Engineer: The target is a bacterial adenine phosphoribosyltransferase: MLLRKKGMIDLKKFIRQIPDWPKPGINFKDISPLLQNSDAFALAVQKLCLPFAGSQIDKIAGIDARGFIFASVCAHRLKKGFIMARKKDKLPPKVVSTKYALEYSENELEIQIDSVKQGENVLIIDDVLATGGTTKATAELIETLGGNIVGYSFLIELTGLKGRKMLSKYKINSIIKYKW

The starting minibinder is: QHPFTKEQVQEMINIVLELGDKMQEDNDDGDDSEDDKAYKRFMTIVQIRVLDILLAEFLAIDQ

A model of the two together, with the target as the first chain:
């Protein structure tokens, strides 16, 4: 028993926690060490997308900016198209926008009107599920264009912020959990 | 044409993912010797390679 430990690399060990950054009270989850290690990065991508391989997916959406990293790689691996959900004024017209972030007027999100066709199925991938607000806004933009949400996949879930409840309408996958 | 359905390959993918999660949860707080580090890396690479093969098989069924 003690001669050989069971195990696999622990992706959580590749997340650097930076207390009180960028503001007091924020415990920032720095994903850079995970991105810089090829085995950790490959495993994270597989854990993000493979639970959905059997789902009917037409496109994968990523959220500005760190969500683009994982969503684009997952889209490539599943042989699907990739959609950028971006902050206001970052995408060339024509776009649809949402102002769901009432306390973050500069955090309006947009997608291009031709990014989703009526009836297409979209998986949303992001790096962190916190309150779920930006993810819900992205889902609403896709639904405004006639798309359907397959589900959500996150590298990190901050369970204490209860974003899972906000997103409870669809399947949610998360790989690494922190309370905060 | 293919020996497996998409559903069967997805089931295999899920089993491999669950096994990997279970192996990670069984990690313990003991010291990581150099042999322990090597074993963890080896098992991780094995999982990555198996999942790559299963994904390729899954995508081929759509052809």
């Amino acid at each position: 028993m003690l001669l050989r430990k069971k195990g696999m690399i622990d992706l959580k060990k590749f997340i650097r926690q930076i207390p009180d950054w960028p503001k007091p009270g924020i415990n920032f989850k720095d994903i850079s060490p995970l991105l810089q290690n090829s085995d950790a990065f490959a495993l994270a991508v597989q854990k993000l997308c493979l639970p959905f391989a059997g789902s009917q997916i037409d496109k994968i959406a990523g959220i500005d900016a760190r969500g683009f990293i994982f969503a684009s790689v997952c889209a490539h691996r599943l042989k699907k198209g990739f959609i950028m959900a971006r902050k206001k004024d970052k995408l060339p017209p024509k776009v649809v926008s949402t102002k769901y972030a009432l306390e973050y007027s500069e955090n309006e999100l947009e997608i291009q009107i031709d990014s989703v066709k009526q009836g297409e199925n979209v998986l949303i991938i992001d790096d962190v599920l916190a309150t779920g607000g930006t993810t819900k806004a992205t889902a609403e933009l896709i639904e405004t264009l006639g798309g359907n949400i397959v589900g959500y996949s996150f590298l990190i879930e901050l369970t204490g912020l209860k974003g899972r409840k906000m997103l409870s309408k669809y399947k949610i996958n998360s790989i690494i959990k922190y309370k905060w | 044409q293919h020996p497996f359905t998409k559903e069967q390959v997805q089931e295999m993918i899920n089993i491999v993912l669950e096994l990997g999660d279970k192996m990670q949860e069984d990690n313990d707080d003991g010291d990581d010797s150099e042999d322990d580090k090597a074993y963890k890396r080896f098992m991780t690479i094995v999982q990555i390679r198996v999942l790559d093969i299963l994904l390729a098989e899954f995508l081929a069924i759509d052809q």

How does it sit?

Analyst: Its two helices cover the target's helical surface around Gln46, Lys47 and Leu50, and its loop around Gly7 and Met8. Every structure and outcome here is computed, not measured.

Engineer: Binder Lys40, in helix 2, touches target Gly7 and Met8, near the like-charged Lys13. Could p.Lys40Met cost some grip?

Analyst: Yes, the predicted grip loosens, so the baseline stands. Met40 adds target Lys6, but binder Gln24, Asn27 and Ile48 lose contacts, which may outweigh removing the repulsion here.

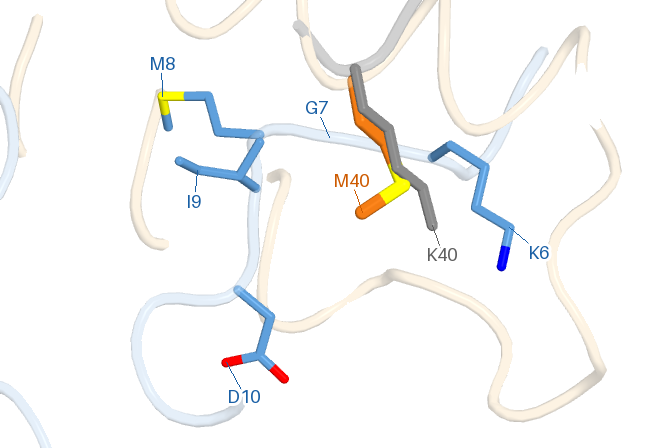
p.Lys40Met beside target Lys6 to Asp10, with the old side chain gray, the new orange and the target blue. Each close-up shows one of several predicted models, with close polar atoms joined by dashes; only those that persist from model to model count as bonds in the text.

Engineer: In the binder, Gln10 hydrogen-bonds to the backbone of target Leu50 and Gly54, Asp26 has no steady partner, and Tyr39 touches target Arg4 and Lys6. Does p.Gln10Gly + p.Asp26Gly + p.Tyr39Glu weaken or strengthen binding?

Analyst: It greatly weakens predicted binding and is dropped. No reliable pose emerges. Glycines may destabilize helix 1, but no substitution is isolated.

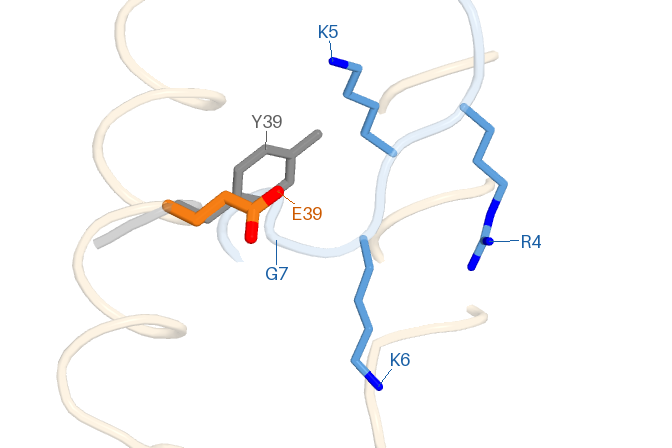
p.Tyr39Glu beside target Arg4 to Gly7.

Engineer: Binder Leu55, in helix 2, rests against target Leu50 and Arg77. Does p.Leu55Phe tend to improve or spoil binding?

Analyst: It tends to spoil it in the predictions, so leucine stays. The binder's placement becomes uncertain; perhaps the ring is too bulky.

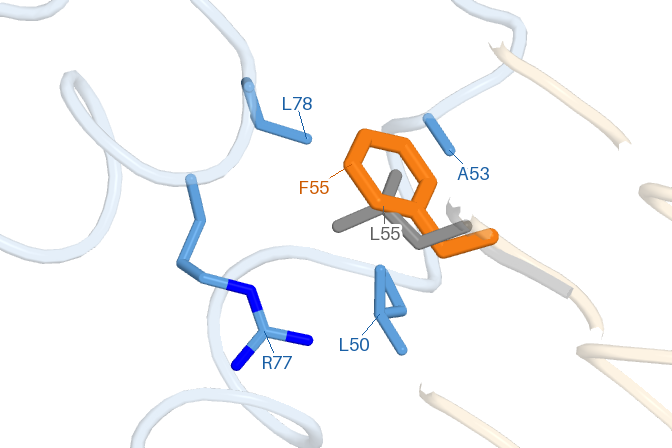
p.Leu55Phe with target Leu50, Ala53, Arg77 and Leu78.

Engineer: Further along, binder Phe58 covers target Ala53 and Gly54. Could p.Phe58Met cost some grip?

Analyst: No, the predicted grip tightens greatly, making this the baseline. Met58 touches the same residues, while binder Leu17 loses target Leu50. The contacts don't explain the gain, though a flexible chain may fit this backbone-rich patch better.

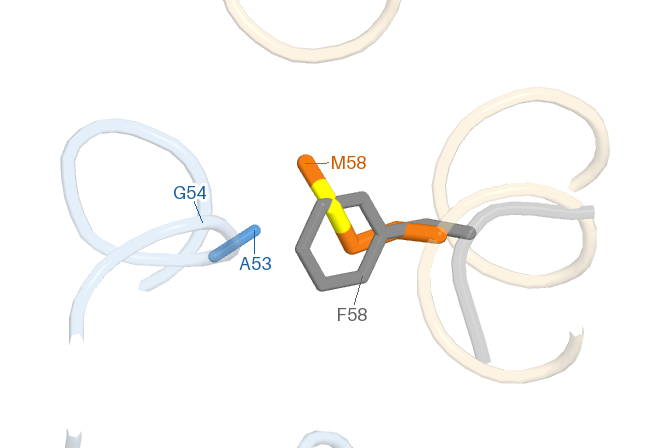
p.Phe58Met beside target Ala53 and Gly54.

Engineer: Binder Lys40 now touches target Lys6 and Gly7, and binder Leu51 meets target Gln46 and Leu50. Does p.Lys40Leu + p.Leu51Val weaken or strengthen binding?

Analyst: Predicted binding weakens sharply, and neither is kept. There is no dependable pose. Valine has less reach and suits helices less, but either substitution could be responsible.

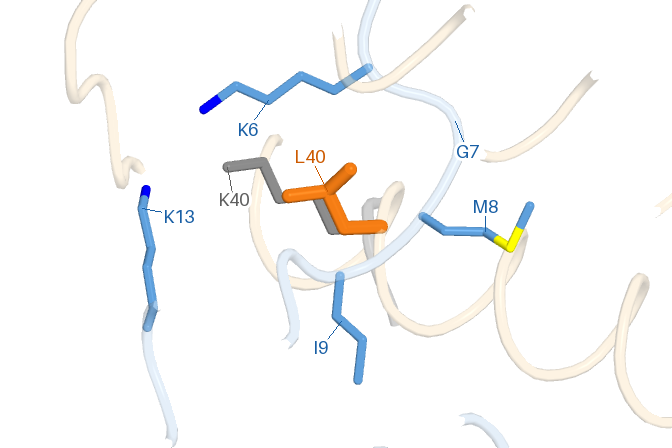
p.Lys40Leu with target Lys6 to Ile9 and Lys13.

Engineer: With those Lys40 contacts, and binder Asp26 still unpartnered, does p.Asp26Ala + p.Lys40Met improve or spoil binding?

Analyst: It improves predicted binding and becomes the baseline. Ala26 grazes target Lys5, Met40 lies against target Lys6, Met8 and Ile9, and binder Asn27 and Gly30 gain contact with Lys6. Since p.Lys40Met alone fared worse earlier, any benefit from it may depend on Ala26 or Met58.

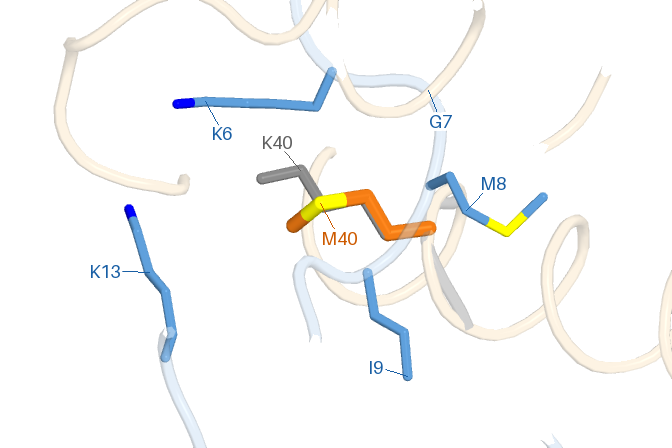
p.Lys40Met with target Lys6 to Ile9 and Lys13.

Engineer: Binder Gln24, in helix 1, touches target Met8 and hydrogen-bonds to Asp10. Could p.Gln24Gly cost some grip?

Analyst: Yes, the modelled grip loosens, so it is discarded. Gly24 only brushes Met8, and binder Ile48 loses target Ala42. Lost packing and a floppier helix are plausible causes.

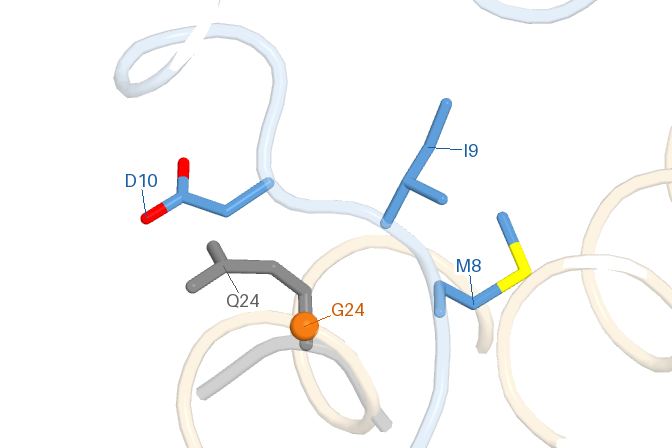
p.Gln24Gly beside target Met8, Ile9 and Asp10.

Engineer: Asp28, in the binder's loop, rests on target Lys5, makes backbone hydrogen bonds with Lys5 and Lys6, and forms a salt bridge with Lys6. Does p.Asp28Gly weaken or strengthen binding?

Analyst: It weakens predicted binding, so aspartate stays. Gly28 keeps the backbone bonds but loses the packing and salt bridge, and binder Gly30 releases Lys6. The acidic side chain probably helps hold this lysine-rich loop.

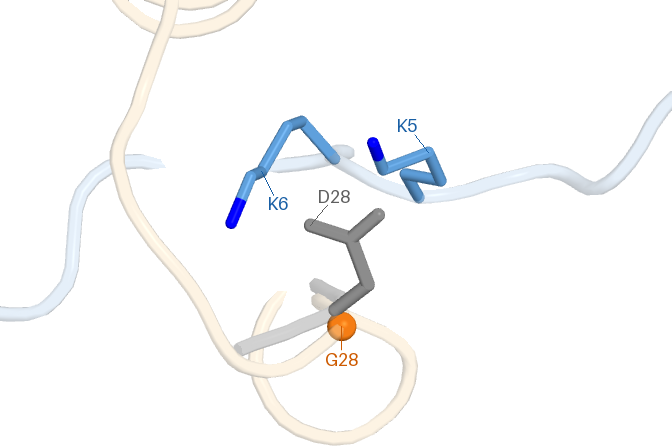
p.Asp28Gly beside target Lys5 and Lys6.

Engineer: Binder Gln47, in helix 2, leans on target Met8. Does p.Gln47Thr tend to improve or spoil binding?

Analyst: It is predicted to spoil it and isn't kept. Thr47 still touches Met8. Despite gains elsewhere, binder Met23, Asp28 and Gly30 lose contacts with the target's loop, suggesting that the shorter, branched side chain disturbs the fit there.

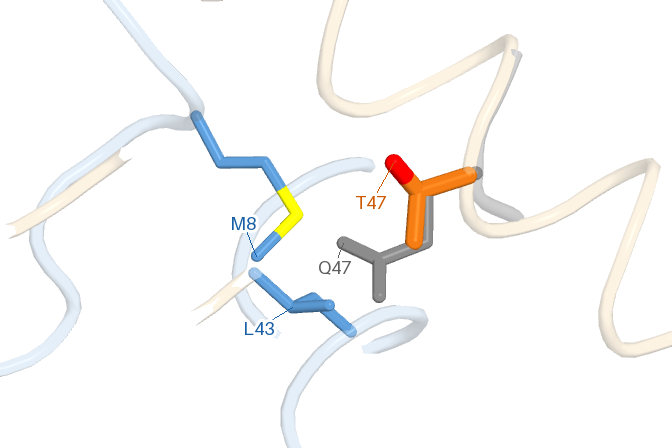
p.Gln47Thr with target Met8 and Leu43.

Engineer: Binder Gln24 still meets target Met8 and Asp10, while the binder's loop Ser33 and helix 2 Val50 lack steady partners. Could p.Gln24Val + p.Ser33Thr + p.Val50Thr cost some grip?

Analyst: No, the predicted grip tightens, and all three enter the baseline. Val24 touches both residues without the hydrogen bond, neither threonine engages the target, and binder Asn27 leaves target Lys6. Given the glycine result, packing at 24 may matter more than that bond, but no single substitution earns the credit.

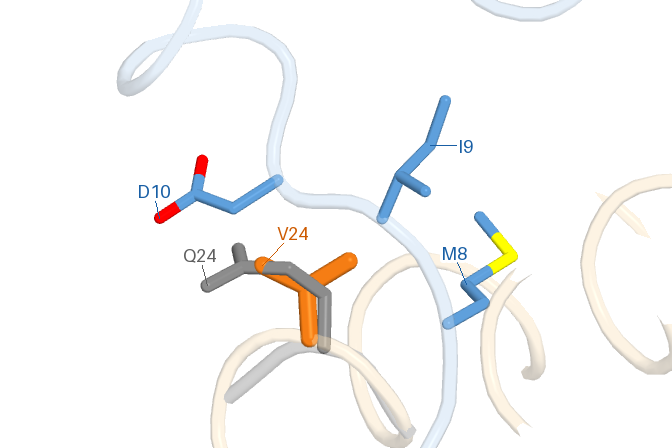
p.Gln24Val beside target Met8, Ile9 and Asp10.

Engineer: Binder Thr44, in helix 2, sits against target Ile9 and hydrogen-bonds to its backbone. Does p.Thr44Phe weaken or strengthen binding?

Analyst: It weakens predicted binding greatly, so threonine stays. Phe44 reaches target Ile9, Asp39 and Leu43, but the hydrogen bond goes, the binder shifts, and its Met23 and Asn27 lose contacts with the target's loop. The ring probably wedges the surfaces apart.

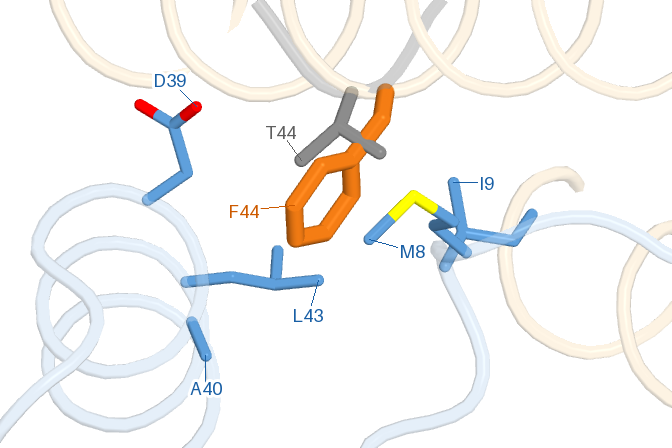
p.Thr44Phe with target Met8, Ile9, Asp39, Ala40 and Leu43.

Engineer: Binder Leu17, in helix 1, contacts target Lys47 and Pro51, and binder Asp29, in the loop, skims target Lys6. Does p.Leu17Val + p.Asp29Glu improve or spoil binding?

Analyst: It badly spoils predicted binding and is dropped. No trustworthy pose remains. Valine may fall short of leucine's partners, though the substitutions can't be separated.

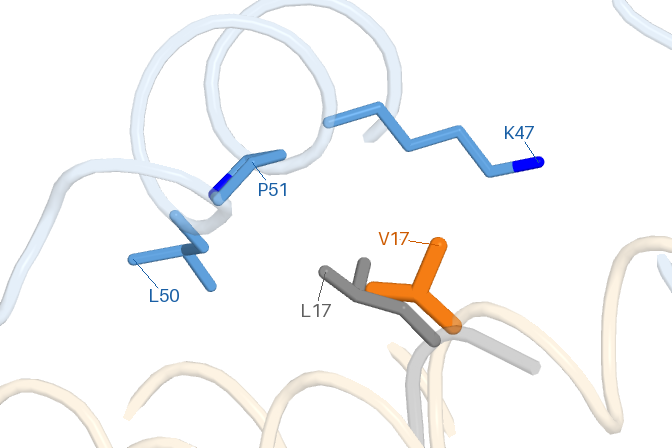
p.Leu17Val with target Lys47, Leu50 and Pro51.

Engineer: Binder Glu18, in helix 1, has no lasting target contact. Could p.Glu18Asp cost some grip?

Analyst: No, the predicted grip stays about as before, as does the baseline. Asp18 keeps the charge and likewise has no partner.

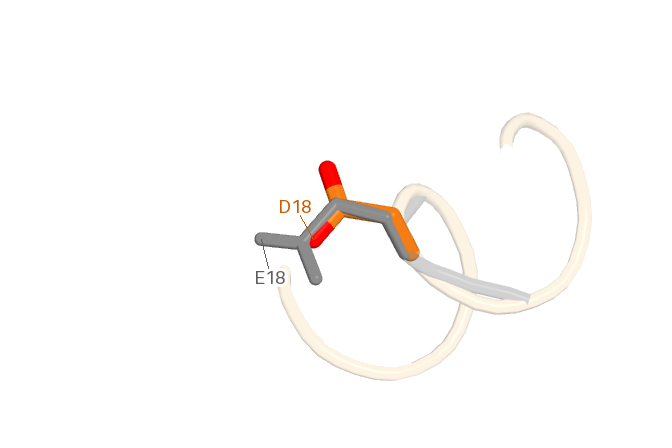
p.Glu18Asp, with no target residue close enough to draw.

Engineer: Asp35, Val46 and Glu57, in the binder's helix 2, also lack steady contacts. Does p.Asp35Glu + p.Val46Ile + p.Glu57Met weaken or strengthen binding?

Analyst: Neither; predicted binding is roughly steady, and none is kept. Only Glu35 reaches the target, grazing Arg4, apparently too lightly to matter.

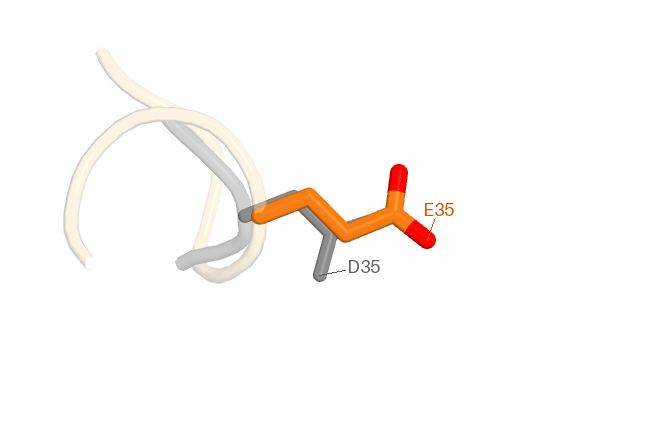
p.Asp35Glu, with no target residue near enough to show.

Engineer: Binder Ile15, in helix 1, is as disengaged as Glu57. Does p.Ile15Thr + p.Glu57Met improve or spoil binding?

Analyst: It seems to do neither in the predictions, leaving the baseline unchanged. Both positions stay off the interface, which probably explains it.

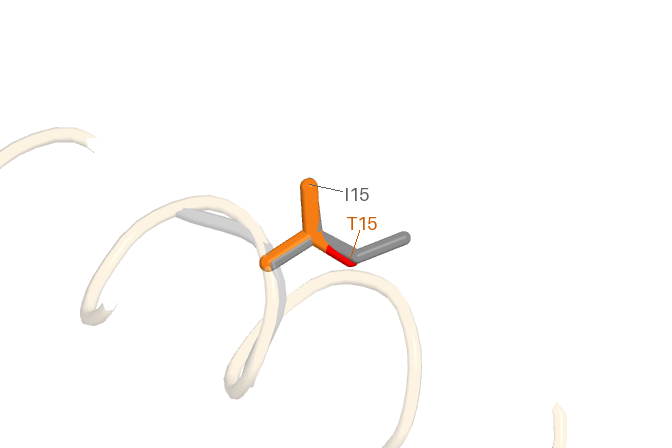
p.Ile15Thr, with no target residue within drawing range.

Engineer: Which design comes out best?

Analyst: The one carrying p.Gln24Val + p.Asp26Ala + p.Ser33Thr + p.Lys40Met + p.Val50Thr + p.Phe58Met, predicted to bind far better than the start, with a confidently modelled interface: QHPFTKEQVQEMINIVLELGDKMVEANDDGDDTEDDKAYMRFMTIVQIRTLDILLAEMLAIDQ

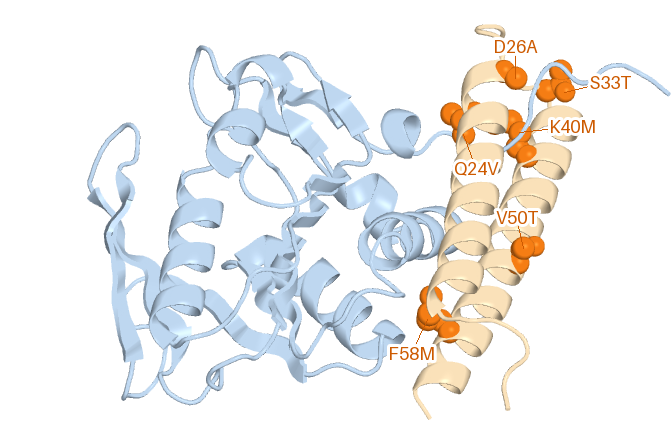
The final complex, target pale blue and binder pale orange, with changed side chains as orange spheres.

Engineer: What does this target want from a binder?

Analyst: The predictions favor flexible methionine at binder 58 over target Ala53 and Gly54, and leucine at 55 against Leu50. Leucines at 17 and 51 look worth keeping, though they change only alongside other positions. Along the target's loop, they favor acidic Asp28 facing Lys6, small hydrogen-bonding Thr44 at Ile9, and Gln47 on Met8, with Val24 and Met40 supported only in combinations.

The best design also retains Gln10's backbone hydrogen bonds and salt bridges from binder Asp21, Arg41 and Asp52 to target Lys47, Asp39 and Arg77, respectively. The predictions discourage phenylalanine at 44, 55 or 58, glycine at 24 or 28, and threonine at 47.